Client: What is the target, and where does the binder sit on it?

Consultant: It is purine-nucleoside phosphorylase from Eubacteriales. The site takes in a strand and the helices and loops around it, met by the second and third helices of a 93-residue minibinder. All structures and binding effects here are predicted, not measured.

Client: The target sequence is: MAVILVSNCLLGIECRYKGDGCLCQAVLDLAKDNTIIGVCPEQMGGLSTPRDPSEIVGDRLISIKGRDVTFEYNKGAATALKLAELNKVDFAILKANSPSCGHGLIYDGSFTGKKIPGDGVTTKLLLENGIPVYTEEQIDEWPVKPKGYKGNQA

The starting binder is: QLSAKEKKLEEMQDFFKKQQKKVRESKDPKEAAKAFYSAGSKLINESFREGVLSAKQFRDLINDLNLAIAYYSNKDKSDALEGLRELIKSILN

The two are predicted to dock like this:
Amino acid sequence: MAVILVSNCLLGIECRYKGDGCLCQAVLDLAKDNTIIGVCPEQMGGLSTPRDPSEIVGDRLISIKGRDVTFEYNKGAATALKLAELNKVDFAILKANSPSCGHGLIYDGSFTGKKIPGDGVTTKLLLENGIPVYTEEQIDEWPVKPKGYKGNQA
Amino acid sequence: QLSAKEKKLEEMQDFFKKQQKKVRESKDPKEAAKAFYSAGSKLINESFREGVLSAKQFRDLINDLNLAIAYYSNKDKSDALEGLRELIKSILN
């Protein structure tokens, strides 16, 4: 039994910027045998749902309308880290490509769908504090898998 | 007589009442809300593993804990507590 920090949208919670979720059944299935600590750092940092999309531009978070939302993203990341520490989280499964939760790839700040190597704000903070991060696209790499998971087979 | 499921739901209601009081009376509501979130998350997960909560109830409670943290971090704490109380009442009915 592990304690796992997850992005709330992966549980099917409708907290993404468009007001939708992104249910990952494998993540929800983990809750049957593990403890799930669900977070939405963008909401915890004070951003509305729905909200304008944002991308990382240099060291800032900029919305598609030009608003600087770096403070909100950093605040949410700090809250997620504190919750991870309080709950002695073993690892995190966070939403791929997100400017907050992405790991390995993020959007490049042009709002054109182009991705570059990088980590979201929350992911970077968790990694810097010794918490391993995976995305929902990396289930073969998860330290704990749902019962009956057979790997990456067709 | 209360079933095992009904007893667990009453435990959840009592727990959240006590935690709401702790947060309301705290000199540091932001930190109290994080502690509340942690303890609430553990109880919700335990209840889900024991078959007390449906998948939808599990998600709704997790969402409401997240919204409570968001409100305490950014807005008037009284609004967050009231929303959470109403959701817990609806689950118990």
């Amino acid at each position: 039994m592990a304690v796992i920090l997850v992005s709330n949208c992966l549980l099917g919670i409708e907290c993404r910027y468009k007001g939708d979720g992104c249910l990952c059944q494998a993540v929800l299935d983990l809750a049957k045998d593990n403890t799930i600590i669900g977070v939405c750092p963008e909401q915890m940092g004070g951003l509305s749902t729905p909200r304008d999309p944002s991308e990382i531009v240099g060291d800032r978070l900029i919305s598609i309308k030009g608003r600087d939302v770096t403070f909100e993203y950093n605040k949410g990341a700090a809250t997620a880290l504190k919750l991870a520490e309080l709950n002695k989280v073993d690892f995190a499964i966070l939403k791929a490509n997100s400017p907050s939760c992405g790991h390995g790839l993020i959007y490049d700040g042009s709002f054109t769908g182009k991705k570059i190597p990088g980590d979201g704000v929350t992911t970077k903070l968790l990694l810097e504090n010794g918490i391993p991060v995976y995305t929902e696209e990396q289930i073969d790499e998860w330290p704990v898998k749902p019962k009956g998971y057979k790997g990456n087979q067709a | 007589q209360l079933s095992a499921k009904e007893k667990k739901l009453e435990e959840m209601q009592d727990f959240f009442k006590k935690q709401q009081k702790k947060v309301r009376e705290s000199k540091d509501p932001k930190e109290a809300a994080k502690a509340f979130y942690s303890a609430g998350s553990k109880l919700i997960n335990e209840s889900f593993r024991e078959g007390v909560l449906s998948a939808k109830q599990f998600r709704d409670l997790i969402n409401d804990l997240n919204l409570a943290i968001a409100y305490y971090s950014n807005k008037d704490k009284s609004d967050a507590l009231e929303g959470l109380r109403e959701l817990i009442k609806s689950i118990l009915n």

Taking the best design so far as the template, would F58Y count as an affinity-maturing substitution?

Consultant: No, it sharply erodes predicted affinity. The binder's Phe58, in helix 3, rests against target Leu28, Ala31 and Ile36, whereas the tyrosine design has no reliable placement. That nonpolar patch probably offers the added hydroxyl no partner.

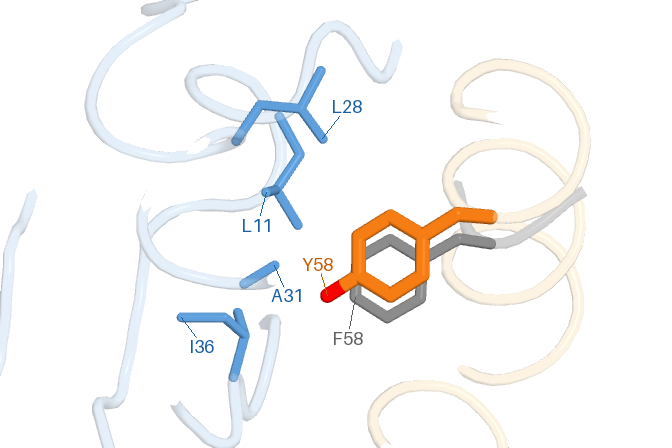
F58Y, with the old side chain gray, the new one orange, and target Leu11, Leu28, Ala31 and Ile36 blue. In every panel, a dashed line is a polar contact in that particular model; some don't hold up in repeat predictions, and the text doesn't count them.

Client: True or false: F58L with N66Y would boost the binder's affinity.

Consultant: False; computed affinity falls steeply, and no dependable complex emerges. Leucine replaces the same ring, while bulky tyrosine replaces binder Asn66, which hydrogen-bonds to target Gln43 and the Cys40 backbone. Either substitution could be responsible.

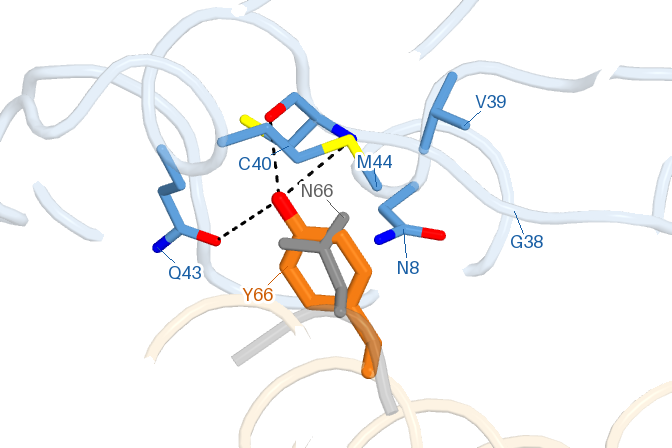
N66Y beside target Asn8, Gly38, Cys40, Gln43 and Met44.

Client: I'm curious whether S38N, N45F and N74G leave the target bound more firmly than the template does.

Consultant: No, far less firmly in the prediction, with the binding geometry unresolved. All the original binder residues make hydrogen bonds: Ser38 to target Asn87, Asn45 to the target's Ile36 backbone, and Asn74 to target Lys75 and the Met44 backbone. Disturbing these plausibly hurts, though their shares cannot be separated.

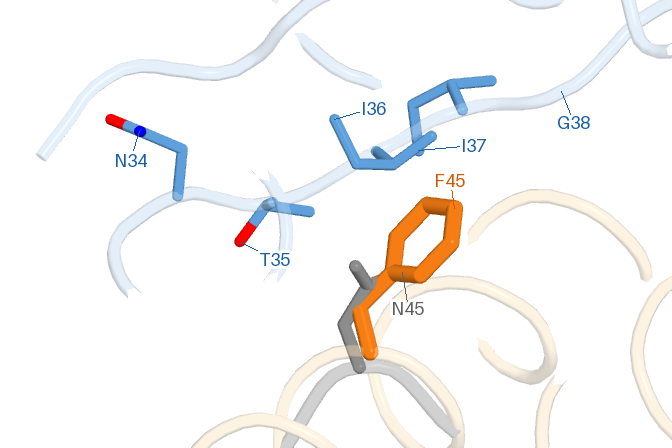
N45F laid onto the template's pose, along target Asn34 to Gly38.

Client: True or false: with I62S, the binder no longer binds as well as the template.

Consultant: True, it is expected to bind much less well. Binder Ile62 leans on target Ile13, and the serine design finds no convincing position. A small polar group seems a poor match for that greasy neighbour.

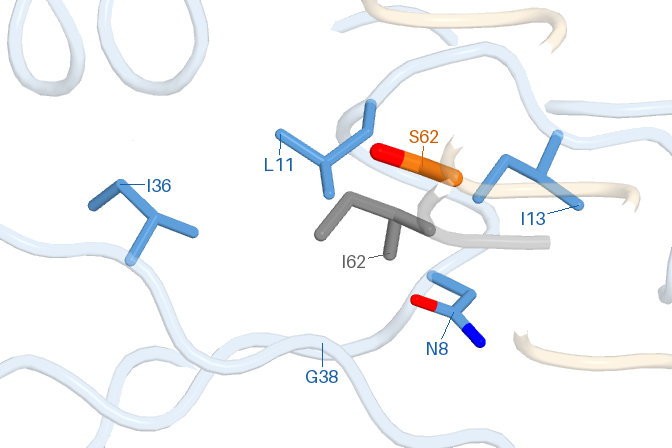
I62S near target Leu11, Ile13 and Ile36.

Client: Would K42R be considered affinity-maturing?

Consultant: No, predicted affinity stays about flat. Binder Lys42 only grazes target Asn87, and arginine makes no lasting contact, which suggests a peripheral position. The starting design remains the template.

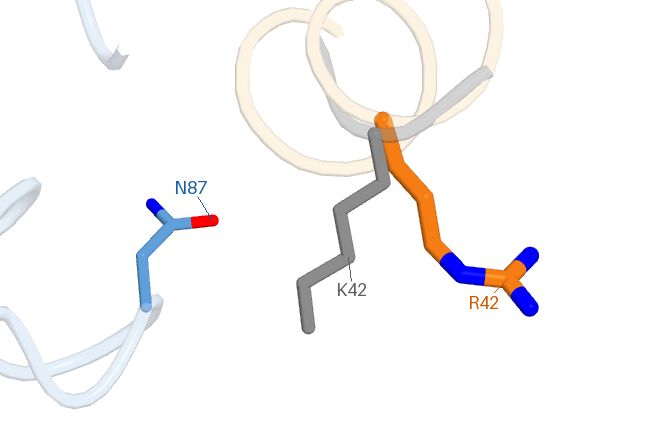
K42R near target Asn87.

Client: True or false: N66S would raise affinity for the target.

Consultant: True, modelled affinity goes up. Binder Asn66 contacts target Cys40, Gln43 and Met44; serine instead hydrogen-bonds to target Asn8 and the Gly38 backbone. Binder Ser38 also gains contact with target Leu86. The shorter side chain may let the helix settle more comfortably while still finding polar partners. N66S joins the template.

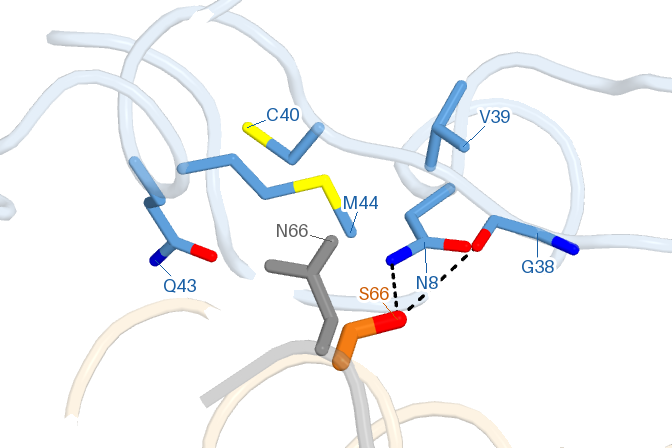
N66S among target Asn8, Gly38, Cys40, Gln43 and Met44.

Client: I wonder whether Y37F with I62A holds the target more firmly.

Consultant: No, about as firmly by prediction, so neither is kept. Phenylalanine retains binder Tyr37's contacts with target Ile37 and Leu83 but lacks its hydrogen bond to the target's Gly38 backbone. Alanine scarcely reaches target Ile13. Serine's earlier trouble there may therefore reflect polarity more than size, although the surrounding sequences differ.

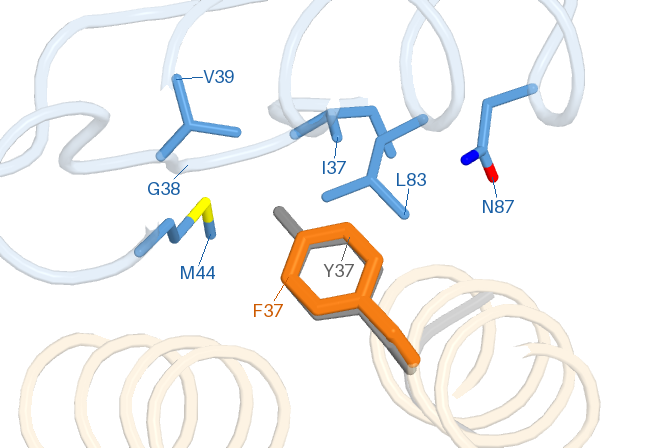
Y37F beside target Ile37, Gly38 and Leu83.

Client: True or false: with K17E, K34Y and S73V, binding falls short of the template's.

Consultant: False; it is predicted to bind better, and all three carry forward. Binder Lys34 touches target Lys82 and Leu83, and the broader tyrosine also covers Thr79 and Leu86 on that helix. At binder position 73, a backbone hydrogen bond to target Lys75 gives way to valine lying against it. Binder Glu31 gains a salt bridge to target Lys82, while binder position 17 stays out of contact. No substitution earns the credit alone.

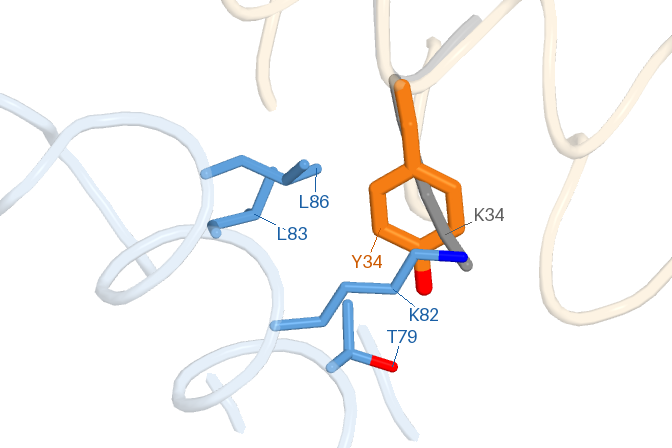
K34Y against target Thr79, Lys82, Leu83 and Leu86.

Client: Would S41E, F58H and I62L together mature affinity?

Consultant: No, they erode computed affinity. Binder Glu41 gains a hydrogen bond to the target's Gly38 backbone, and leucine still meets target Ile13. However, histidine gives up binder Phe58's hold on target Leu28, Ala31 and Ile36. That more polar ring is a likely culprit, though it is not tested alone.

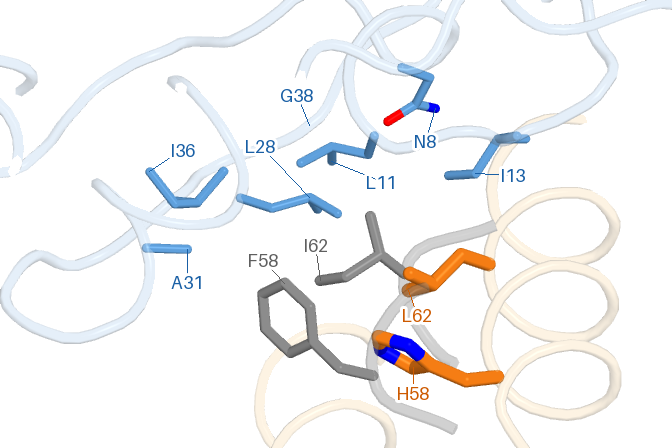
I62L and F58H with target Ile13, Leu28, Ala31 and Ile36.

Client: True or false: Y34K with V73M would boost affinity.

Consultant: True, predicted affinity rises, and both enter the template. Binder Val73 lies against target Lys75, whereas methionine reaches target Lys82 and Leu83. The restored binder Lys34 touches only target Leu86, and binder Tyr37 shifts from the target's strand to its Leu86 and Asn87. Long, flexible methionine appears to take over surface that the outgoing tyrosine covers, so the substitutions may cooperate.

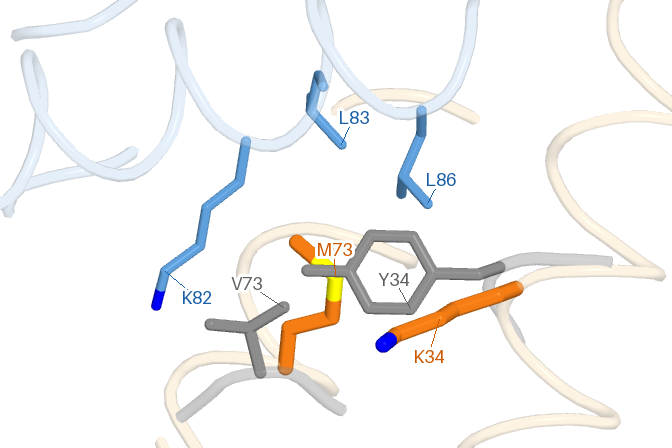
Y34K and V73M by target Lys82, Leu83 and Leu86, with the old binder laid onto the new pose.

Client: I'm curious whether S78A tightens the grip on the target.

Consultant: No, the modelled grip is about the same, and the template stands. Neither serine nor alanine at this binder loop position keeps in touch with the target.

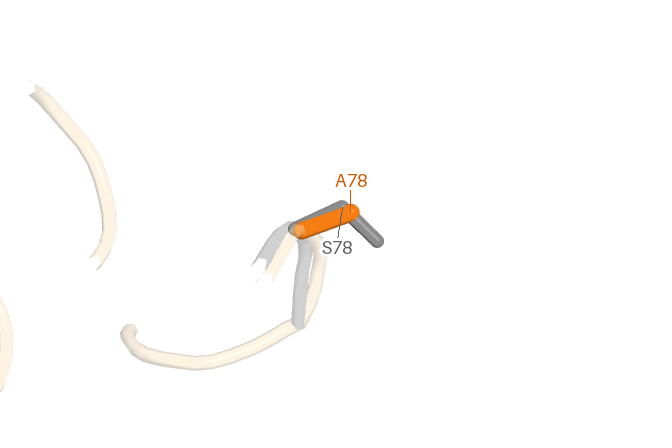
S78A, with no target residue close enough to draw.

Client: True or false: with R59M, the binder no longer binds as well.

Consultant: True, it is expected to bind less well. Binder Arg59 lies along target Leu11, Gly12 and Ile13 and hydrogen-bonds to that glycine's backbone. Methionine touches target Leu11 and Leu28 but cannot donate that bond. Binder Arg49 and Asn74 lose hydrogen bonds too, and the new nonpolar contact apparently fails to compensate.

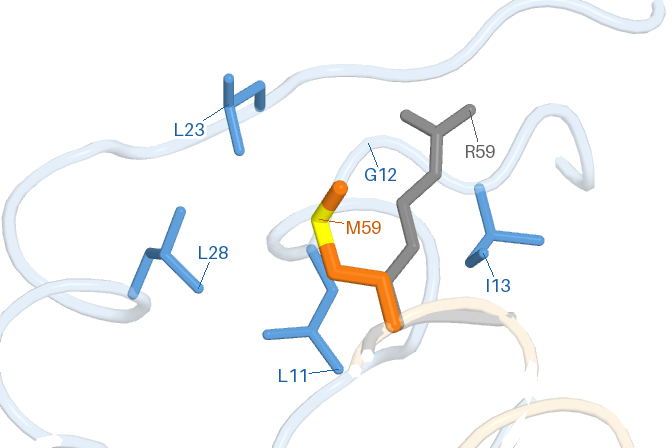
R59M near target Leu11, Gly12, Ile13 and Leu28.

Client: Would I69K qualify as affinity-maturing?

Consultant: No, it greatly erodes predicted affinity. Both side chains meet target Leu83, but binder Leu67 loses target Gln43 and Met44, and binder Asn74 loses its hydrogen bond to target Thr79. A charge beside a hydrophobic surface may unsettle this stretch of helix 3.

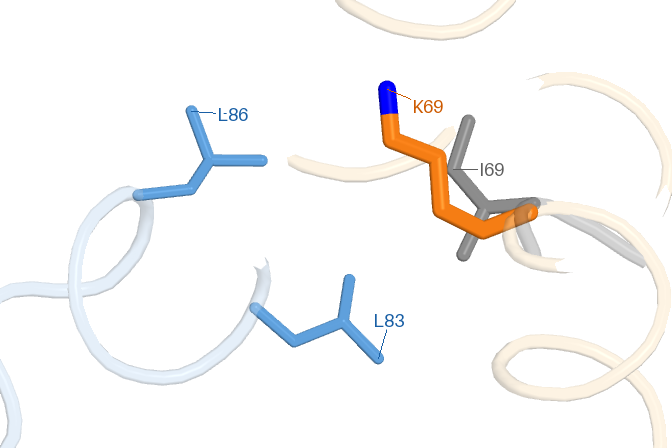
I69K beside target Leu83 and Leu86.

Client: True or false: A70V would increase affinity.

Consultant: False; computed affinity goes far down. Binder Ala70 sits against target Met44, and valine touches target Gln43 as well. Yet binder Lys34 and Tyr37 both lose target Leu86. The branched side chain may act as a wedge, shifting the binder where there is room only for a methyl group.

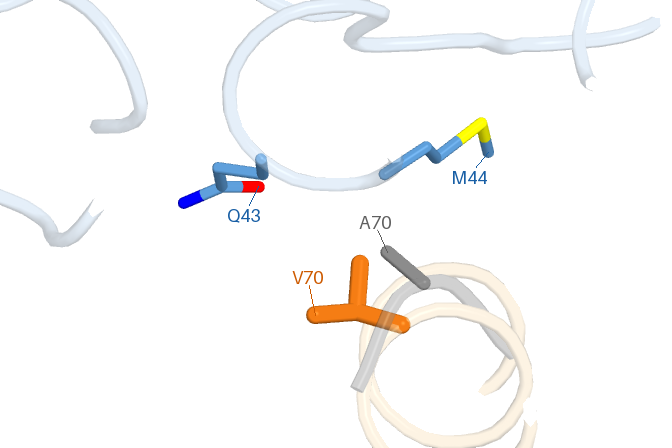
A70V by target Gln43 and Met44, with the old binder laid onto the new pose.

Client: I'd like to know whether K34L leaves the target more firmly bound.

Consultant: No, less firmly, as modelled. Leucine contacts target Lys82 and Leu83 in place of Leu86, and binder Tyr37 leaves target Leu86 and Asn87 for the Gly38 backbone. This partly reverses the arrangement that accompanies binder Met73, which may explain the loss.

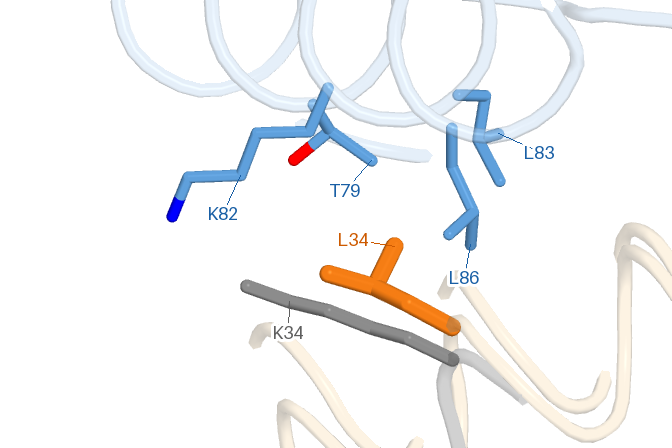
K34L by target Lys82, Leu83 and Leu86, with the old binder laid onto the new pose.

Client: True or false: with P29L and K34Y, binding no longer matches the template's.

Consultant: True, predicted binding is weaker. Binder position 29 makes no stable contact either way. Tyrosine adds target Thr79, Lys82 and Leu83 to lysine's contact with Leu86, but binder Tyr37 again swings back to the target's strand. Tyrosine's value may depend on its neighbours, though removing the proline could also matter.

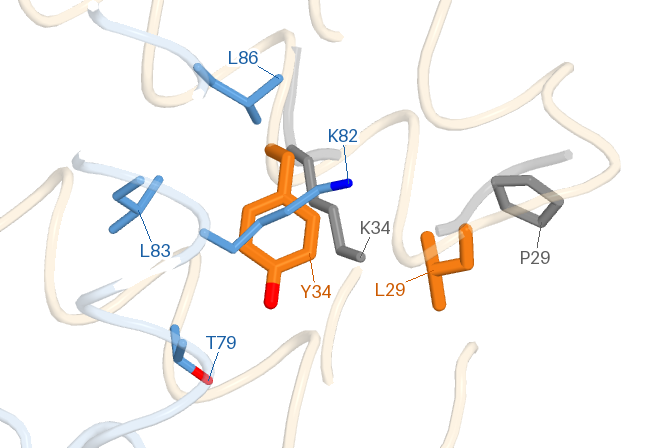
K34Y and P29L with target Thr79, Lys82, Leu83 and Leu86, the old binder laid onto the new pose.

Client: Would I62P be an affinity-maturing substitution?

Consultant: No, it severely erodes expected affinity. Binder Ile62 now rests on target Leu11, and the proline design has no trustworthy bound position. Proline lacks the backbone hydrogen that a helix needs, so it probably distorts helix 3.

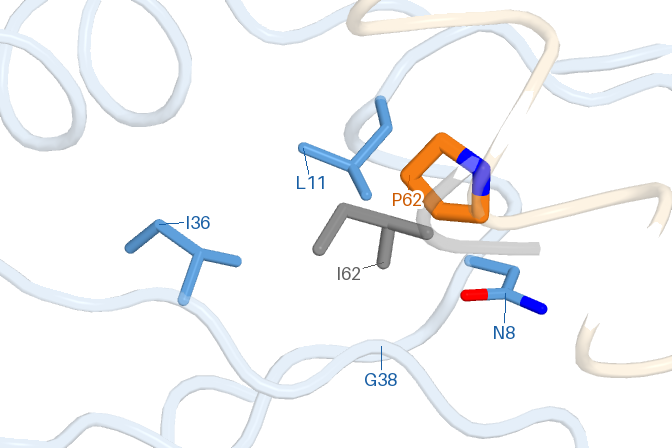
I62P near target Asn8, Leu11, Ile36 and Gly38.

Client: True or false: Y37W, A55S and L67F would boost affinity.

Consultant: False; predicted affinity drops a long way. Tryptophan keeps target Leu86 and Asn87 but loses Leu83, serine forfeits a faint touch on target Leu28, and phenylalanine meets target Gln43 and Met44 as leucine does. The larger rings may crowd the interface, but the contacts do not clearly explain so large a drop.

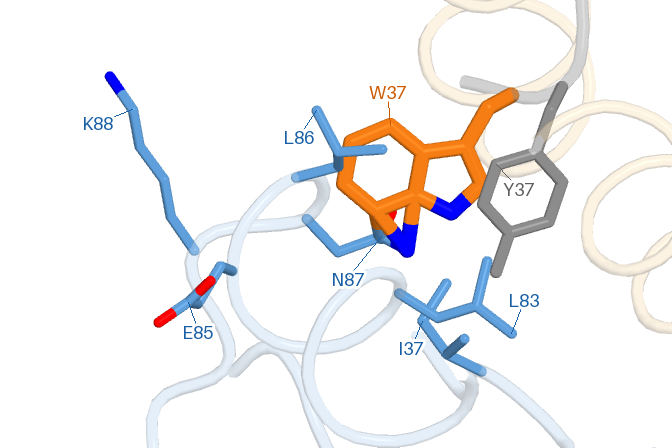
Y37W beside target Ile37, Leu83, Leu86 and Asn87.

Client: Which design comes out best overall?

Consultant: The one carrying K17E, N66S and S73M relative to the start, with binder Lys34 restored. Its predicted binding is far better than the starting design's, and its interface is modelled with confidence.

Its sequence is: QLSAKEKKLEEMQDFFEKQQKKVRESKDPKEAAKAFYSAGSKLINESFREGVLSAKQFRDLINDLSLAIAYYMNKDKSDALEGLRELIKSILN

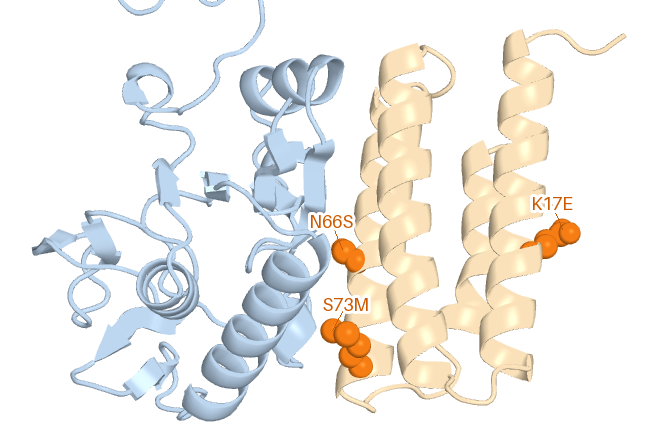
The whole final complex, with the target pale blue, the binder pale orange, and side chains that differ from the start as orange spheres.

Client: So what does this target want from a binder?

Consultant: The predictions favor closely fitted nonpolar side chains on binder helix 3: Phe58 against target Ala31 and Ile36, Ile62 by target Leu11, Ile69 on target Leu83, and little Ala70 against target Met44. They also favor binder Met73 on target Lys82 and Leu83, in combination with binder Lys34 and Tyr37 on target Leu86.

Among polar contacts, the clearest gain comes from small binder Ser66 bonding to target Asn8. Binder Arg59, bonded to the target's Gly12 backbone, is preferred over methionine. Binder Asn45, Arg49 and Asn74 also bond to the target's backbone, though none is tested alone, and binder Glu17 may simply be a passenger.

On the binder, the predictions discourage polar groups at 58 and 62, proline at 62, positive charge at 69, extra bulk at 70, and leucine at 34 alongside Met73. They favor side chains that preserve their neighbours' fit over ones that merely touch more of the target.